Q: The target is a YjcQ family protein from Eubacteriales, with this sequence: MFKSTKEFDSAMKDILVQIRDGIAVNSLSSSIDEGDFNAALAECVDRRYLSGLSYQRTMDGKPHFSLTDVRVTYSGLTFIESH

The starting binder is a nanobody, numbered sequentially along its chain: QVQLQESGGGLVQAGGSLRLSCAASGSIYRILDMGWYRQAPGKEREQVAGITSGGSTEYADSVKGRFTISRDNDTVYLQMNSLKPEDTAVYYCAAFAKLSRRPPVYLIYWGQGTQVTVSS

Folding the sequences together gives this model.
Amino acid sequence: MFKSTKEFDSAMKDILVQIRDGIAVNSLSSSIDEGDFNAALAECVDRRYLSGLSYQRTMDGKPHFSLTDVRVTYSGLTFIESH
Amino acid sequence: QVQLQESGGGLVQAGGSLRLSCAASGSIYRILDMGWYRQAPGKEREQVAGITSGGSTEYADSVKGRFTISRDNDTVYLQMNSLKPEDTAVYYCAAFAKLSRRPPVYLIYWGQGTQVTVSS
């Protein structure tokens, strides 16, 4: 669980930077909790920082992602640059 | 990669029954939940039924009492009884999975869909 908006923003930025730099979503790396990582990825989808990616939740509430052609959007790039 | 193979769709008279099946195969670390979704023309895809690896189930209100989801390992079934014309849709199998231990991403895989048409 993120303790601050700064931690949450940092997790989202780290995801977006890796994807911008050509890392496939199913090859992303992270040093944070797996649940927090997937929550940050879901937030990137909800904020439209990424396209070509959607999710559904399992009964325990965890987001699971379907990938088509994942790209960082213009607003995702703006987020990277301002955070 | 994960592949989902659906079967059992077709044309049926109202009041009839169909049984759908779907098997997941490929390189899978774990499958957690499996389920059935449907999409009618001009509508959003909706969950019909879901089942966990432990056997817990859930159903859309519109199908409760008529449809039954069941599971044998990585194969999921949907028994559809008392079919109505409003059940007409493309039915999609879904598997909620993790491909490997190392990447943290949780994934969902979709079948290609099977048409169910219920005539009045």

A: Every structure and binding effect here is computed by a predictive model rather than measured.

Q: What's the verdict on the binder mutations G50N/P103G/V105Y?

A: Unfavourable, with much weaker predicted binding. In the starting binder's CDR3 loop, P103 rests on target N26 and V105 on target V25 and F37, while G50 in CDR2 grazes target M59. The variant cannot be placed reliably. Glycine may loosen the loop, or tyrosine may fit the hydrophobic patch poorly, but no single mutation can be blamed.

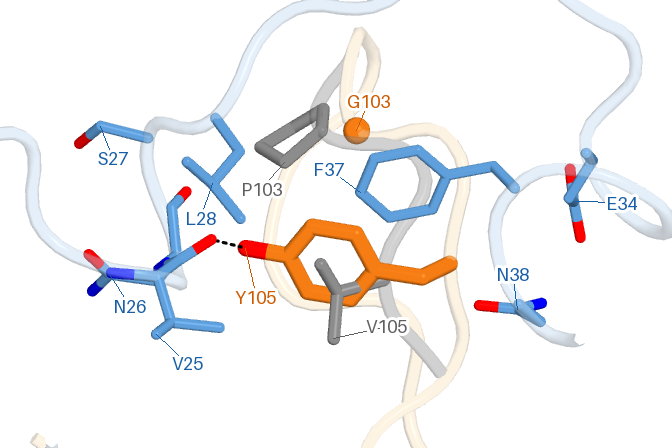
V105Y and P103G near target V25, N26 and F37, with old side chains gray, new ones orange and target residues blue. Only one of the repeated predictions is pictured each time, with dashes for its possible hydrogen bonds; a bond that most other predictions lack is treated as absent in the text.

Q: What is the expected binding outcome of L107G?

A: Probably greatly diminished binding. Binder L107 lies against target L67, and with glycine there is no dependable bound arrangement. Removing the side chain likely costs both a hydrophobic contact and some backbone stiffness.

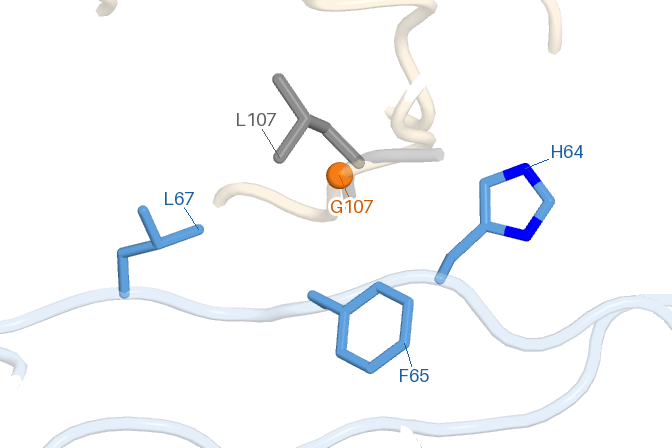
L107G beside target H64, F65 and L67.

Q: Is F96L/I108P likely to strengthen binding?

A: No, it is predicted to weaken it severely. Binder F96 covers target Q56, T58 and H64. Binder I108 touches target Q56, H64, F65 and S66, and its backbone hydrogen-bonds to that of F65. The variant's placement is uncertain. Proline lacks an amide hydrogen and pairs poorly with a strand, though losing the aromatic ring at 96 may also matter.

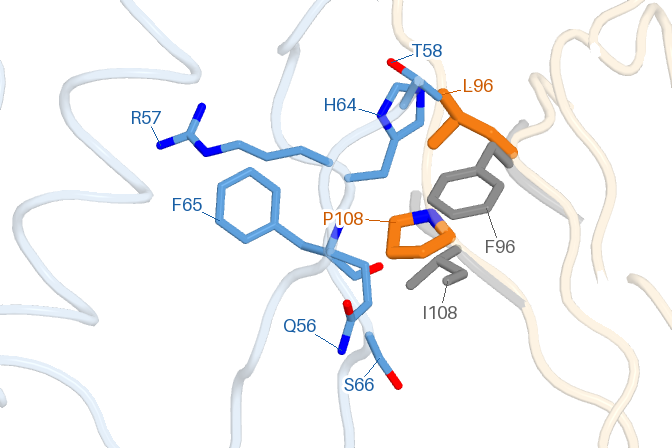
I108P and F96L laid onto the earlier design's pose, near target Q56, T58, H64 and F65.

Q: Tell me what I51R does to affinity for the target.

A: It lowers predicted affinity. Binder I51 in CDR2 only brushes target M59, and arginine makes no lasting contact, although binder V105 gains one with target F65. These contacts don't explain the decline.

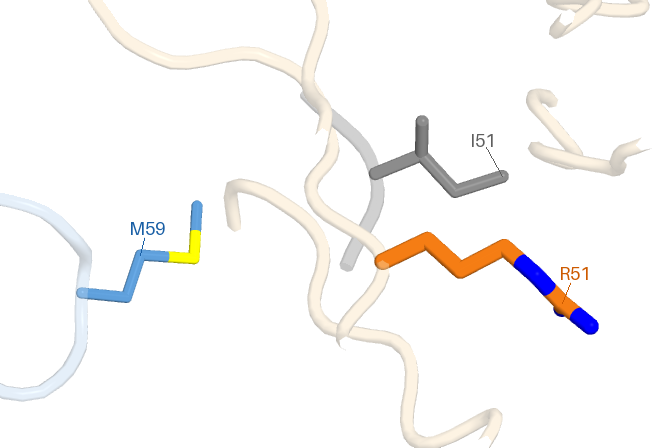
I51R beside target M59.

Q: Is V105F deleterious to binding of the target?

A: No; it is predicted to be advantageous, and it replaces the starting design as the baseline. Valine touches target V25 and F37, whereas phenylalanine lies against E34 and F37 on the target's helix. The surroundings shift too: binder Y37 meets target Q56, binder P103 meets target L28, and binder P104 meets target V25. Binder Y106 loses contact with target P63 and N38, including a hydrogen bond to N38. The benefit may come from this resettling as much as from the ring.

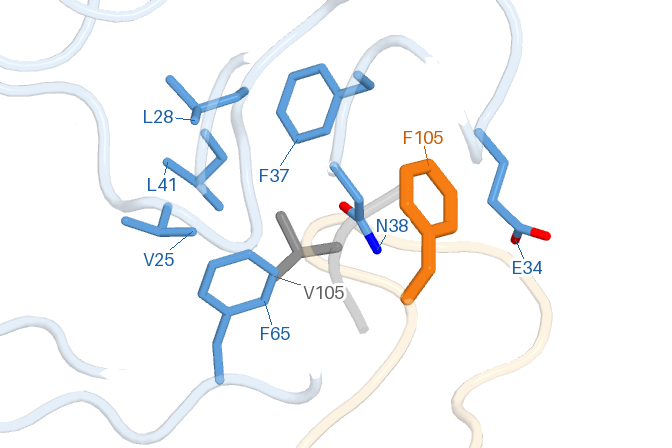
V105F among target V25, E34, F37 and F65.

Q: Is the Y106W/L107F variant a weaker or stronger partner for the target?

A: Stronger, by prediction, so both mutations join the baseline. Tryptophan keeps tyrosine's contacts with target E34, K62 and H64 and its backbone bond to F65, and adds G35, N38 and P63. Its larger ring seems to span the target's helix and strand more fully. Binder 107 shifts from target F65 to L67, which binder P104 also reaches, and binder F96 gains target R57. The two mutations' shares cannot be separated.

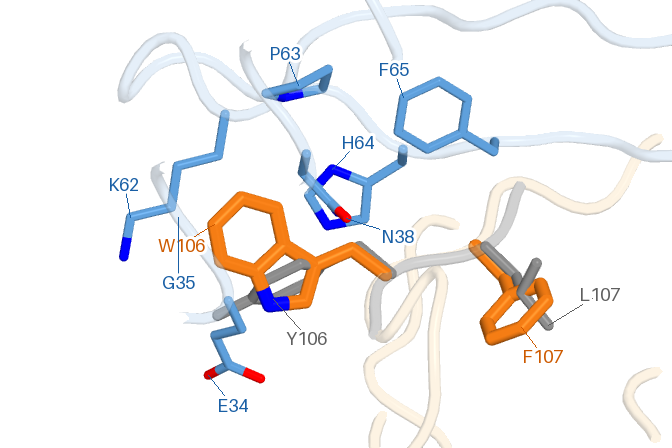
Y106W and L107F with target E34, G35, N38, P63 and F65.

Q: What's the verdict on S56T/A97G/F105L?

A: Unfavourable, with weaker predicted binding. Binder positions 56 and 97 still only skim target M59 and H64, respectively. Leucine at 105 keeps target F37 and trades E34 for V25 and F65. Binder W106 gains a hydrogen bond to target N38, and binder P104 moves from target V25 to F37, but binder F96 and P103 lose target R57 and F37, respectively. This mixed exchange points to no clear cause.

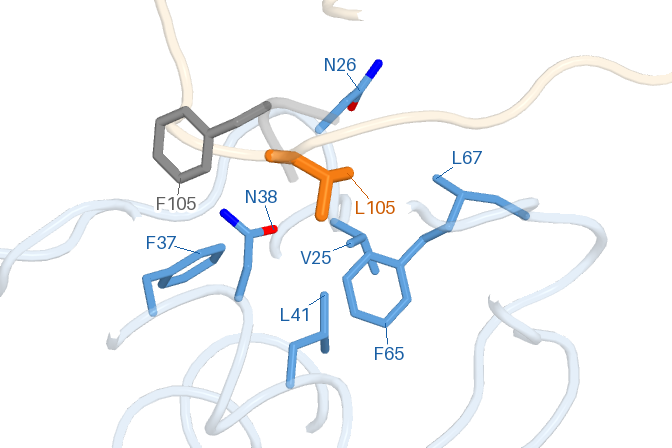
F105L near target V25, F37 and F65.

Q: What is the expected binding outcome of T57F/P104L/I108Y?

A: Probably far poorer binding, and the model finds no trustworthy pose. In the baseline, binder T57 hardly reaches target M59, while binder P104 nestles against target V25, F65 and L67 and hydrogen-bonds through its backbone to N38. Losing proline may unsettle the loop, and tyrosine at 108 may crowd the target strand, but neither effect is isolated.

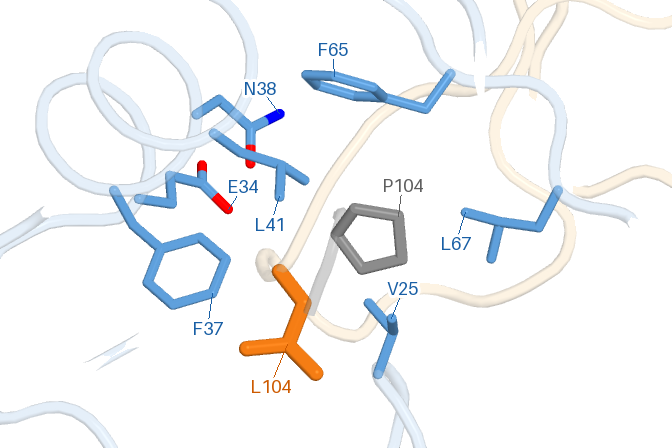
P104L laid onto the earlier design's pose, near target V25, N38, F65 and L67.

Q: Is L99E likely to strengthen binding?

A: No, it is predicted to be about neutral, and the baseline keeps leucine. Although binder position 99 is in CDR3, neither side chain holds a contact with the target, which probably explains why a new charge is tolerated.

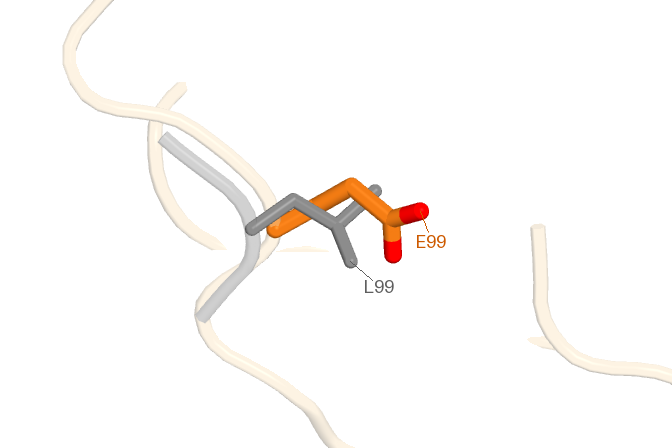
L99E, with no target residue close enough to be drawn.

Q: Tell me what E58K/L99E/F105V does to affinity for the target.

A: It raises predicted affinity, and all three mutations enter the baseline. Binder 58 leans on target M59 with either charge, and 99 stays out of contact. The restored valine leaves target E34 for a hydrophobic cluster of V25, F37, L41 and F65. The backbone of binder W106 bonds to target N38, and binder F107 gains target N26, while binder P103 and P104 give up some packing. Since L99E alone looks neutral, the gain plausibly involves lysine, or valine fitting better now that W106 and F107 follow it.

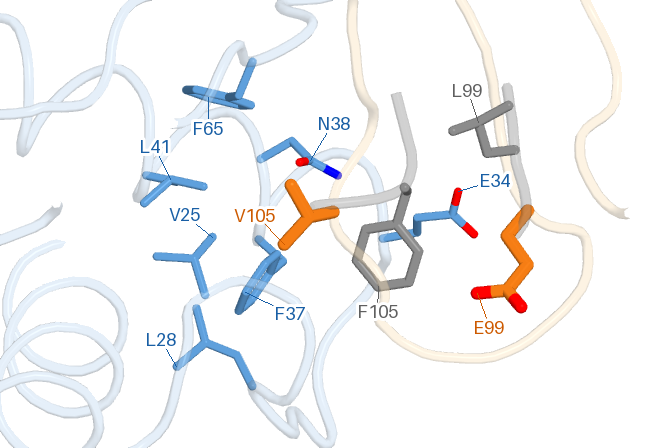
F105V and L99E, with target V25, F37, L41 and F65.

Q: Is S56V/I108S deleterious to binding of the target?

A: Yes, strongly deleterious in the prediction. Binder 56 remains at the fringe of target M59. Serine at 108 keeps the backbone bond to target F65 and the contact with H64, even adding a hydrogen bond to H64's backbone, but loses packing against Q56, F65 and S66. Binder F96 also loses target R57. A polar bond apparently cannot replace isoleucine's nonpolar bulk, though S56V may contribute.

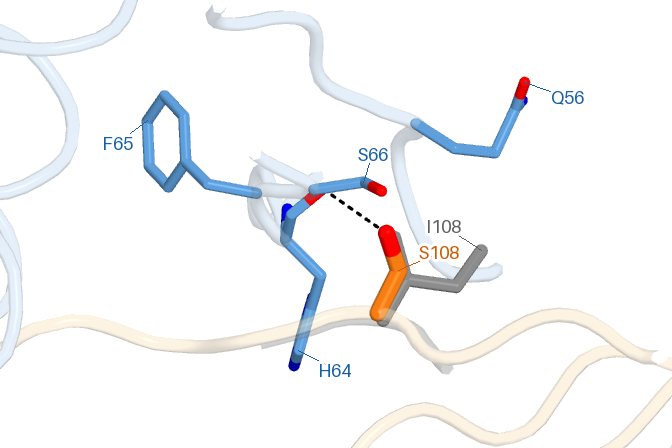
I108S beside target Q56, H64, F65 and S66.

Q: Is the F107G variant a weaker or stronger partner for the target?

A: Much weaker, as modelled. Binder F107 rests on target N26 and L67, whereas glycine only grazes H64 and F65. This step echoes L107G and suggests that the position needs a substantial hydrophobic side chain.

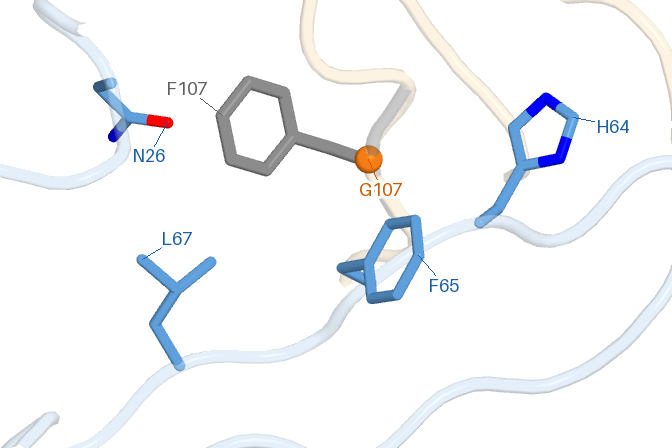
F107G near target N26, H64, F65 and L67.

Q: What's the verdict on A97N?

A: Unfavourable, with weaker computed binding. Both alanine and asparagine at this CDR3 position make only glancing contact with target H64, so the contacts leave the decline unexplained.

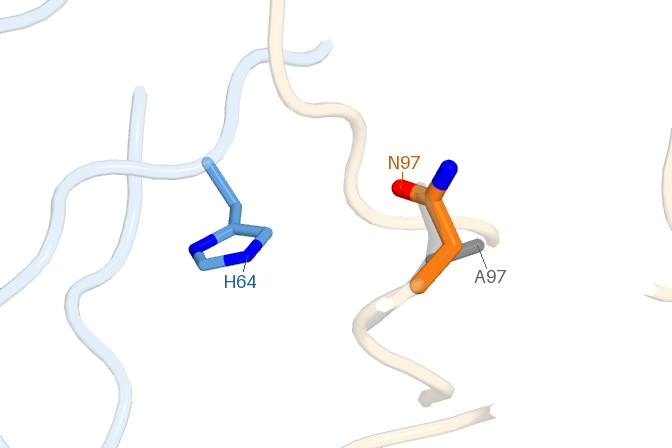
A97N beside target H64.

Q: What is the expected binding outcome of W106I?

A: Sharply diminished binding is expected. In the baseline, binder W106 lies between target E34, G35 and N38 on the helix and K62, P63 and H64 on the strand. It hydrogen-bonds to E34 and, through its backbone, to N38 and F65. The isoleucine variant has no reliable placement. Its short, branched side chain probably cannot cover that surface and offers no hydrogen bond donor, so hydrophobicity alone seems insufficient.

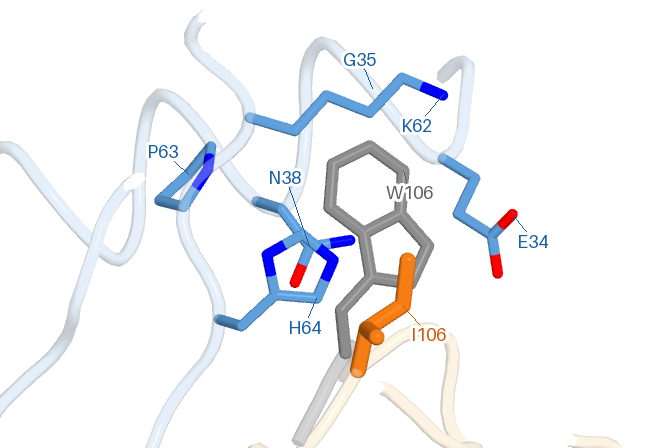
W106I among target E34, N38, K62 and H64.

Q: Is K98M/I108D likely to strengthen binding?

A: No, it is predicted to weaken it greatly, leaving no convincing complex. Methionine cannot form the salt bridge that binder K98 makes with target E34. Aspartate puts a charge where binder I108 fits against target Q56, H64, F65 and S66, and burying a charge is usually costly. Either mutation, or both, could be responsible.

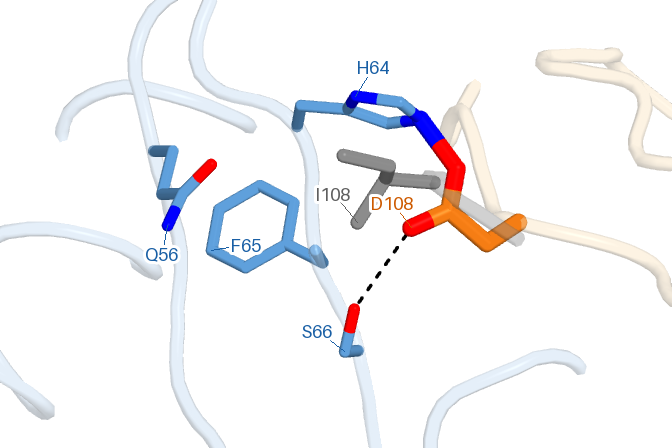
I108D near target Q56, H64, F65 and S66.

Q: Tell me what D33G/W106Y does to affinity for the target.

A: It lowers predicted affinity by a large margin. Binder D33 in CDR1 touches target T58 and hydrogen-bonds to the backbone of M59; glycine does neither. Tyrosine at 106 preserves the hydrogen bonds but loses target G35 and P63, and binder F96 loses target Q56 and R57. Earlier baselines accommodate tyrosine, so losing D33 may matter considerably, but this step doesn't separate the two.

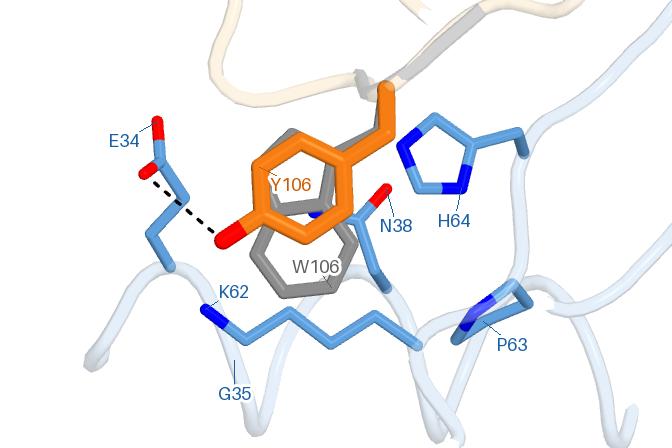
W106Y with target E34, G35, N38, P63 and H64.

Q: Which design is best overall?

A: The one carrying E58K/L99E/Y106W/L107F relative to the start, with valine back at 105. It is predicted to bind far better than the starting nanobody, and its interface is modelled with confidence.

Its sequence is: QVQLQESGGGLVQAGGSLRLSCAASGSIYRILDMGWYRQAPGKEREQVAGITSGGSTKYADSVKGRFTISRDNDTVYLQMNSLKPEDTAVYYCAAFAKESRRPPVWFIYWGQGTQVTVSS

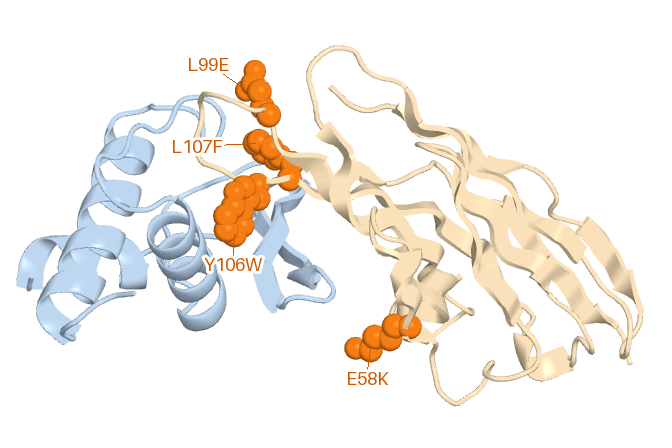
The final complex, with the target pale blue, the binder pale orange and side chains that differ from the start as orange spheres.

Q: What does this target want from a binder?

A: The predictions favour a CDR3 that pairs with the target's strand, with the backbones of binder 106 and 108 bonded to target F65. They prefer tryptophan at 106 to bridge helix and strand, a large hydrophobic residue at 107 against target L67, and isoleucine at 108. Just before these, binder P104 and a nonpolar residue at 105, valine in the best design, cover the patch around target F37.

The favoured designs also keep binder F96 over target Q56 and H64, binder K98 paired with target E34, and binder D33 bonded to the backbone of target M59, although none of these is changed alone. Binder 99 tolerates a negative charge.

The predictions argue against glycine at binder 107, isoleucine at 106, arginine at 51 and asparagine at 97. Proline, tyrosine, serine and aspartate at 108 also look best avoided, since each, alongside other mutations, gives much weaker predicted binding.